# Antibody replacements against a bacterial DUF2922 protein

The target is a bacterial DUF2922 domain-containing protein: MFMVIIKWKDGTSSSMNLSIQHAPANPTEEDFKDLLTMTKAVVDTALNDGSFPGRSKKDLDTIEIITTSAN

The starting antibody Fv, with heavy and light chains each numbered sequentially: VH: QVQLVESGPALVKPTQTLTLTCSFSGFSLTTPYIGVSWIRQPPGKALEWLALIDWDDEKYYSSSLKTRLTISKDTSKSQVVLTMTNMDPVDTATYYCARMYFIYYQGQLLVDLWGRGTLVTVSS VL: QPVLTQPPSASGTPGQRVTISCSGSSSNLGYSYVSWYQQVPGTAPKLLIYGNDQRPSGVPDRFSGSKSATSASLAISGLQSEDEADYYCAAFKYSDEPHLVFGGGTKLTVL

In silico complex, binder last:
């Protein structure tokens, strides 16, 4: 499972979960690029469906992906 | 009842522009997480994805064909239109419009409903 | 071009279990979820499996799916004559530009 941290331009943050059941044991550079692009699409969808009330793309500063490590 | 129907069939000469209309019912392209794709299948060959337009009017194209493709929607008419320029005999195929569904918390897009398909023949 | 590789054909007799593999060149599967489509000759495809292992309503439980990091598999237990069809795996990839990738398809023959 991945946690997505959304940092807003006003210095505050929000989070959401990204449910990925199968992760590669040794991710390639292409795998990470794919994960990042997918996460951006997920965040864009959440912004457009009102999951973050009062927020829009113009408020977005950065997106960070935090993996729940197995070790 | 949910369905999608492609216009055609069509006979097109090389270099001409193909225009296909997908007319759908039982759902709206204003519903979140819904999209419509065009997918083609040459006779006896594999499925090939062409383009996608989603509920938020984002558009995506096959990288190898993107200079030839334009996808648009008219939500009031429940229609999606694909144009493909500079048709060639290798573009002869059955063309499907299909509903895409976005399971956004997984980042998964899948095709959950297919139209019946329409044959497009390109010959001189 | 990135391709999902499937065996071009598979066969079995009624009652048997058959598996159809789907592998990505390099890491095409990676974090992607796999879907499977059944296409009876002369008809449009239909969704058989999504989310690697999920069956939509109306798909018999003798159809099952699984995925590892580099491959996916469709299994059909209790094979029946109506299972004779073409089967396609697919994955939606986000890298560079979002796009849908299909496997080359597997023609299943029921002997």
């Amino acid at each position: 499972m991945f946690m997505v941290i959304i940092k807003w331009k006003d210095g505050t943050s929000s989070s959401m979960n990204l449910s990925i059941q199968h992760a590669p044991a040794n991710p390639t550079e292409e795998d990470f690029k794919d994960l990042l692009t997918m996460t951006k699409a997920v965040v864009d969808t959440a912004l457009n469906d009102g999951s973050f009330p009062g927020r829009s793309k113009k408020d977005l500063d950065t997106i960070e992906i935090i993996t729940t490590s197995a070790n | 009842q949910v369905q999608l129907v492609e216009s055609g069939p069509a006979l097109v000469k090389p270099t001409q522009t193909l225009t296909l209309t997908c007319s759908f019912s039982g759902f709206s392209l204003t519903t979140p997480y819904i999209g419509v794709s065009w997918i083609r299948q040459p006779p006896g060959k594999a499925l090939e994805w062409l383009a996608l337009i989603d509920w938020d009017d984002e558009k995506y194209y096959s990288s190898s064909l993107k200079t030839r493709l334009t996808i648009s929607k008219d939500t009031s008419k429940s229609q999606v239109v694909l144009t493909m320029t500079n048709m060639d005999p290798v573009d002869t195929a059955t063309y499907y419009c299909a509903r895409m569904y976005f399971i956004y918390y997984q980042g998964q897009l899948l095709v959950d409903l297919w139209g019946r398909g329409t044959l497009v023949t390109v010959s001189s | 071009q990135p391709v999902l590789t499937q065996p071009p054909s598979a066969s079995g007799t009624p009652g048997q279990r058959v598996t159809i593999s789907c592998s990505g060149s390099s890491s095409n599967l990676g974090y992607s979820y796999v879907s499977w489509y059944q296409q009876v000759p002369g008809t449009a495809p239909k969704l058989l499996i999504y989310g690697n292992d999920q069956r939509p309503s109306g798909v018999p439980d003798r159809f099952s799916g699984s995925k590892s990091a580099t491959s996916a598999s469709l299994a059909i237990s209790g094979l029946q004559s109506e299972d004779e069809a073409d089967y396609y795996c697919a994955a939606f990839k986000y890298s560079d530009e979002p796009h849908l990738v299909f496997g080359g398809g597997t023609k299943l023959t029921v002997l």

Every structure and every effect on binding described here is computed, not measured.

## The light chain's CDR-L3 and CDR-L1

Q: What does light Y94R do to the interaction with the target?

A: It is predicted to loosen it, so the starting design remains the incumbent, the best so far. Light Tyr94, in CDR-L3, rests against the target's helical Thr37, Met38 and Ala41, while its backbone hydrogen-bonds to target Asp34. The mutant has no reliable pose, but a flexible, charged arginine is plausibly a poor substitute for a ring on this largely nonpolar patch.

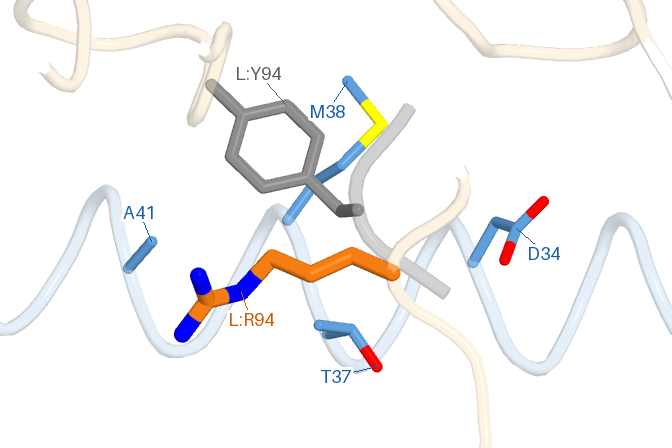
Light Y94R beside target Asp34, Thr37, Met38 and Ala41, with the old side chain gray, the new one orange and the target's residues blue. Dashes in these pictures mark polar contacts in a single prediction; the description keeps to bonds found in a majority of the models.

Q: Does light K93Q make the association less stable?

A: Yes, the modelled association is less stable, and the replacement is dropped. Light Lys93, also in CDR-L3, forms a salt bridge with target Asp34. The mutant cannot be placed with confidence, though glutamine's lack of a positive charge is the likely cost.

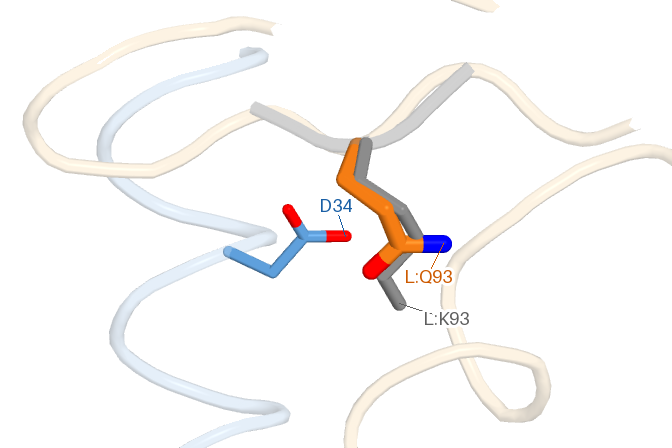
Light K93Q, overlaid on the earlier pose, beside target Asp34.

Q: Is the light G30S mutant better, worse or a tie?

A: A predicted tie, so the incumbent stays. Light Gly30, in CDR-L1, only grazes target His22, Pro24 and Asp31, whereas serine sits against Pro24 and hydrogen-bonds to Asp31. Packing around target Ser19 also increases, but heavy Phe102 leaves target Val42 and light Ser95 loses its backbone hydrogen bond to target Asp34. The gains and losses may cancel.

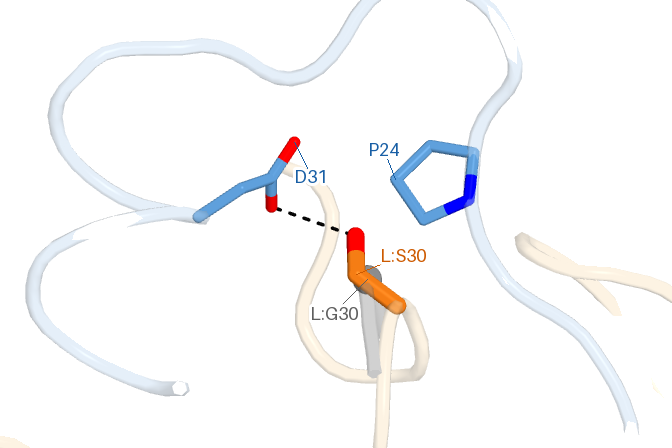
Light G30S with target Pro24 and Asp31.

Q: Is it true that light Y94I together with light S95A would impair recognition?

A: True, recognition is expected to suffer, and neither is kept. In the incumbent, both CDR-L3 residues hydrogen-bond to target Asp34 through their backbones, and the tyrosine covers target Thr37, Met38 and Ala41. The mutant's contacts are uncertain. Branched isoleucine may fit the helix less well than a flat ring, but its effect cannot be separated from the alanine's.

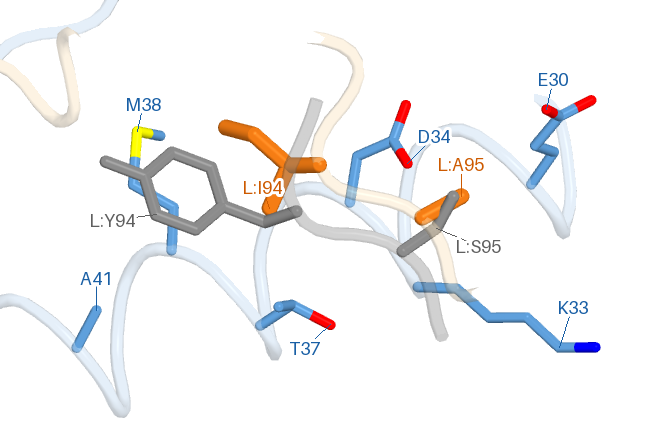
Light Y94I and S95A with target Glu30, Lys33, Asp34, Thr37, Met38 and Ala41.

## The CDR3 loops of both chains

Q: How is heavy Y105D expected to bind relative to the incumbent?

A: Likely better, and this mutant becomes the incumbent. Heavy Tyr105, in CDR-H3, makes a backbone-to-backbone hydrogen bond with target Ser19, which aspartate preserves. Elsewhere, heavy Tyr104 gains packing against target Ala46, and light Tyr33 against target Ser19. The ring at heavy 105 appears dispensable, and the benefit may be indirect, since the aspartate's own contact does not explain it.

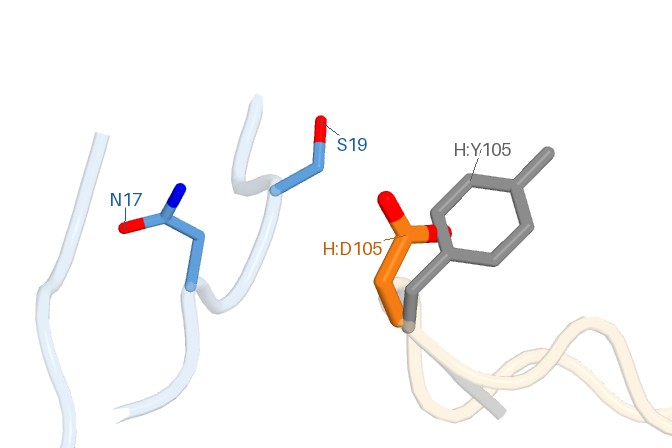
Heavy Y105D with target Asn17 and Ser19.

Q: What does light Y94P do to the interaction?

A: It loosens the predicted interaction greatly and is discarded. No dependable pose emerges. Proline cannot match tyrosine's reach across target Thr37, Met38 and Ala41. It also constrains the loop and lacks a backbone NH, which may disrupt the hydrogen bond to target Asp34 and explain why it fares worse than arginine.

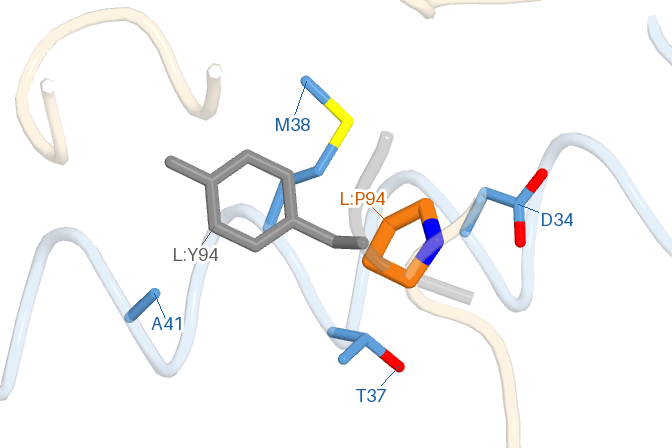
Light Y94P with target Asp34, Thr37, Met38 and Ala41.

## The CDR1 loops of both chains

Q: Does light Y31R make the association less stable?

A: Yes, far less stable by computation, and the incumbent stands. Light Tyr31, in CDR-L1, nestles among target Phe2, Ile20, Ala23, Pro24, Asp31 and Leu35. The mutant's placement is unresolved. Despite the aspartate, this pocket is mostly hydrophobic and probably accommodates a charged side chain poorly.

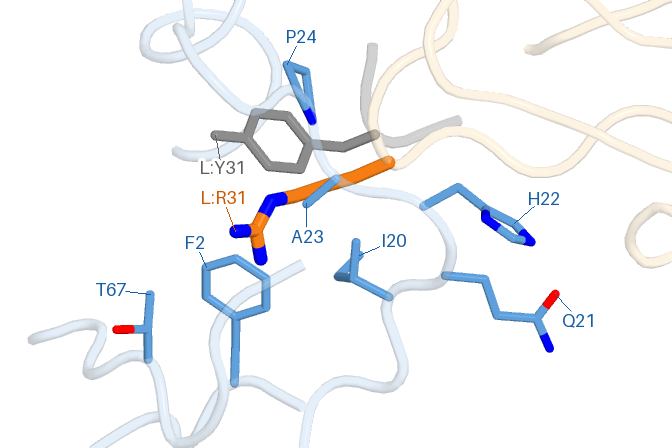
Light Y31R, overlaid on the earlier pose, with target residues including Phe2, Ile20, Ala23 and Pro24.

Q: Does heavy Y33F come out better, worse or tied?

A: Worse in the prediction, so tyrosine stays. Heavy Tyr33, in CDR-H1, lies against target Thr45 and Asp49 and hydrogen-bonds to Asp49. Phenylalanine keeps the packing but not the bond, which suggests that the hydroxyl matters. Nearby, heavy Trp55 also loses its packing against target Asn48 and Asp49, as does heavy Asp56 against Asn48.

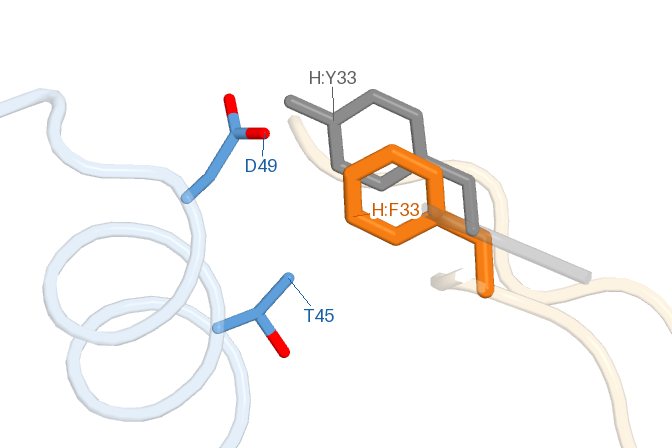
Heavy Y33F with target Thr45 and Asp49.

Q: Is it true that light Y31F would impair recognition?

A: Not true; predicted recognition holds steady, and the incumbent is retained. Phenylalanine keeps the tyrosine's pocket contacts and adds target Pro27, while heavy Tyr104 loses its packing against target Thr45. In contrast to heavy Tyr33, this position seems to need the ring but not the hydroxyl.

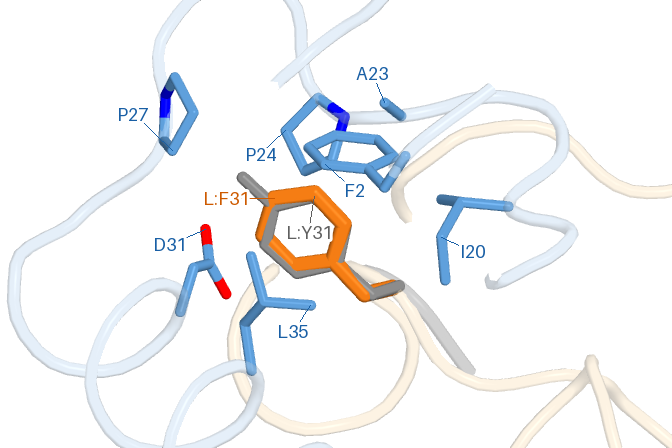
Light Y31F among target Phe2, Ile20, Ala23, Pro24, Pro27, Asp31 and Leu35.

## Around the target loop from Ser19 to Pro24

Q: What binding outcome is expected from heavy Q106N with light G51L?

A: Binding is likely impaired relative to the incumbent, and both are dropped. Heavy Gln106, in CDR-H3, just brushes target Ser19 and Met38, and asparagine adds only a faint touch on target Leu18. Light position 51, in CDR-L2, skims target Gln21 as either glycine or leucine. Elsewhere, heavy Phe102 gains target Ala41, but heavy Trp55 and Asp56 lose their packing around target Asn48. That loss may contribute, though neither replacement can be singled out.

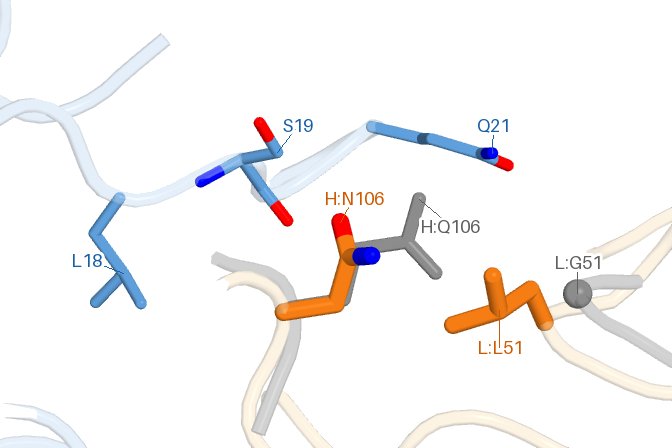
Heavy Q106N and light G51L with target Leu18, Ser19 and Gln21.

Q: What does light Y31Q do to the interaction?

A: It is predicted to loosen it sharply and is not kept. The tyrosine fills the pocket around target Ile20, Pro24 and Leu35, whereas the mutant yields no trustworthy arrangement. Glutamine is neutral, so charge alone cannot explain the losses at this position. Removal of the aromatic surface is the likelier common cause.

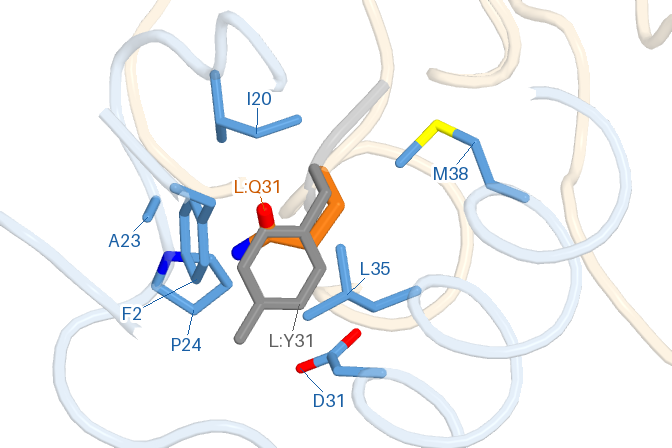
Light Y31Q, overlaid on the earlier pose, with target residues including Ile20, Pro24, Asp31 and Leu35.

## CDR-H3 and the helix around target Thr45

Q: Does heavy F102N make the association less stable?

A: Yes, the computed association is much less stable, so phenylalanine stays. In the incumbent, heavy Phe102 presses against target Thr45. Where the mutant would sit is unclear, but small, polar asparagine probably cannot replace the ring's nonpolar cover of the helix.

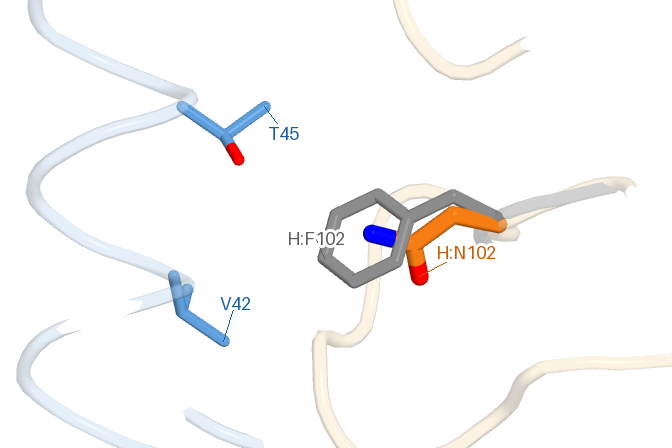
Heavy F102N, overlaid on the earlier pose, with target Val42 and Thr45.

Q: Is the heavy Y104K mutant better, worse or a tie?

A: Better, by a large predicted margin, and it joins heavy Y105D in the new incumbent. Heavy Tyr104 lies against target Met16, Thr45 and Ala46 and hydrogen-bonds to target Ser51. Lysine keeps all of this and adds a salt bridge with target Asp49. Its hydrocarbon stem apparently does the ring's packing job, while its charged tip probably supplies the gain.

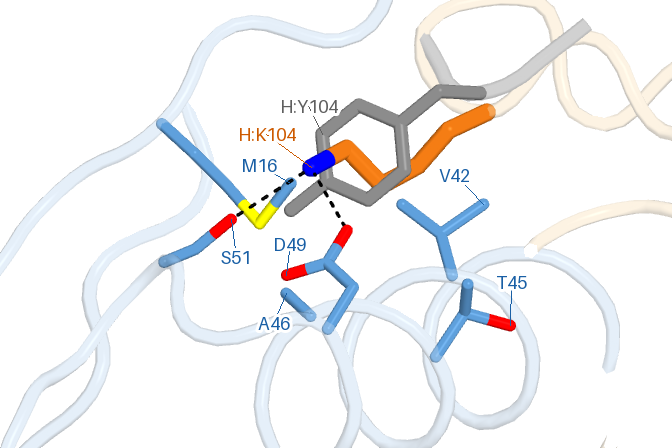
Heavy Y104K with target Met16, Val42, Thr45, Ala46, Asp49 and Ser51.

## Around target Asp31 and Asn48

Q: Is it true that light Y31K would impair recognition?

A: True, and the predicted impairment is severe, leaving the incumbent in place. Light Tyr31 here contacts target Ile20, Ala23, Pro24, Asp31 and Leu35, and no convincing pose is found with lysine. As with arginine and glutamine, a flexible chain with a polar end seems unable to stand in for a ring in this pocket.

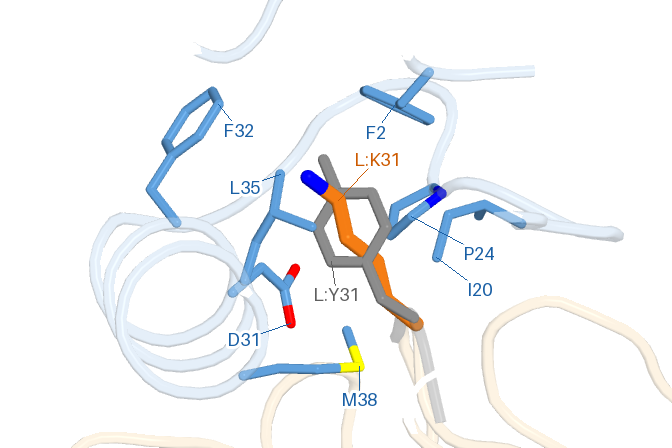
Light Y31K, overlaid on the earlier pose, with target residues including Ile20, Pro24, Asp31 and Leu35.

Q: How is heavy W55Y with light D96S expected to bind relative to the incumbent?

A: Likely better, and both are carried forward. Heavy Trp55, in CDR-H2, leans on target Asn48 and Asp49, while tyrosine leans on Asn48 and hydrogen-bonds to it. Light Asp96, in CDR-L3, forms a salt bridge with target Lys33 but sits near the like charge of target Glu30, and serine makes no lasting target contact.

Elsewhere, heavy Pro32, heavy Phe102 and light Tyr31 gain packing against target Asp49, Ala41 and Pro27, respectively. Heavy Asp56 loses its packing against target Asn48, and light Tyr33 and Asn52 lose their respective hydrogen bonds to target Ser19 and Gln21. The new hydrogen bond, relief of charge repulsion or both could account for the gain, as neither replacement is tested alone.

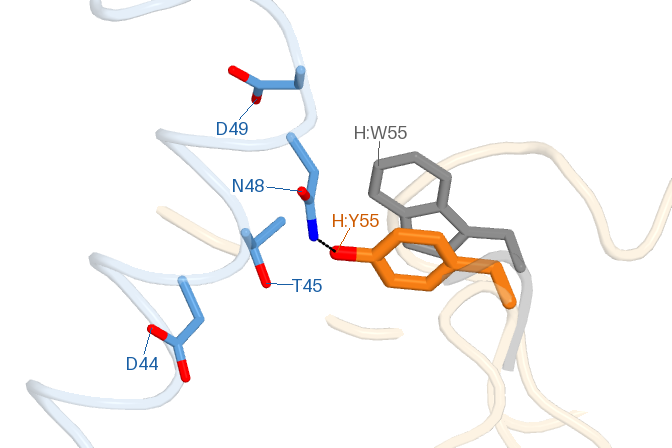
Heavy W55Y with target Asp44, Thr45, Asn48 and Asp49.

## The whole interface

The best design overall carries heavy W55Y, Y104K and Y105D with light D96S, and is predicted to bind far better than the start.

Its sequence is: VH: QVQLVESGPALVKPTQTLTLTCSFSGFSLTTPYIGVSWIRQPPGKALEWLALIDYDDEKYYSSSLKTRLTISKDTSKSQVVLTMTNMDPVDTATYYCARMYFIKDQGQLLVDLWGRGTLVTVSS VL: QPVLTQPPSASGTPGQRVTISCSGSSSNLGYSYVSWYQQVPGTAPKLLIYGNDQRPSGVPDRFSGSKSATSASLAISGLQSEDEADYYCAAFKYSSEPHLVFGGGTKLTVL

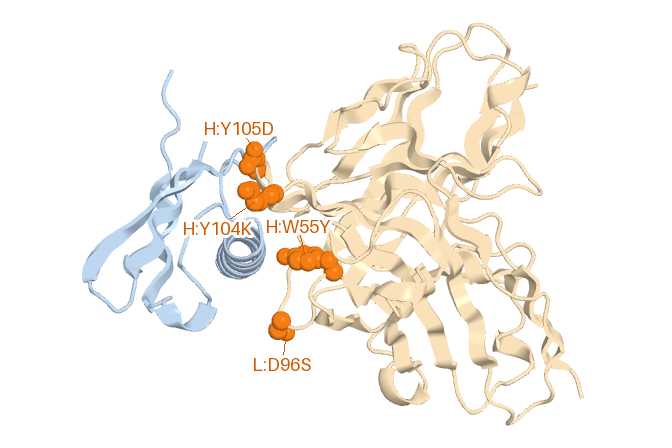
The final complex, with the target pale blue, the binder pale orange and the side chains that differ from the start as orange spheres.

The predictions favor aromatic rings on this target's nonpolar surfaces. Light 31 takes tyrosine or phenylalanine in the pocket around target Ile20, Pro24 and Leu35. Light Tyr94 covers target Thr37 and Met38, and heavy Phe102 covers target Ala41, Val42 and Thr45.

They also favor well-placed charges and hydrogen-bond donors: light Lys93 for target Asp34, and both heavy Lys104 and the hydroxyl of heavy Tyr33 for target Asp49. Heavy 105 holds target Ser19 through its backbone, with aspartate preferred over tyrosine. Tyrosine at heavy 55, facing target Asn48, and neutral serine at light 96 are supported only as a pair.

The predictions argue against arginine, lysine or glutamine at light 31, arginine or proline at light 94, asparagine at heavy 102, and replacements that remove the charge or hydroxyl partnering target Asp34 or Asp49.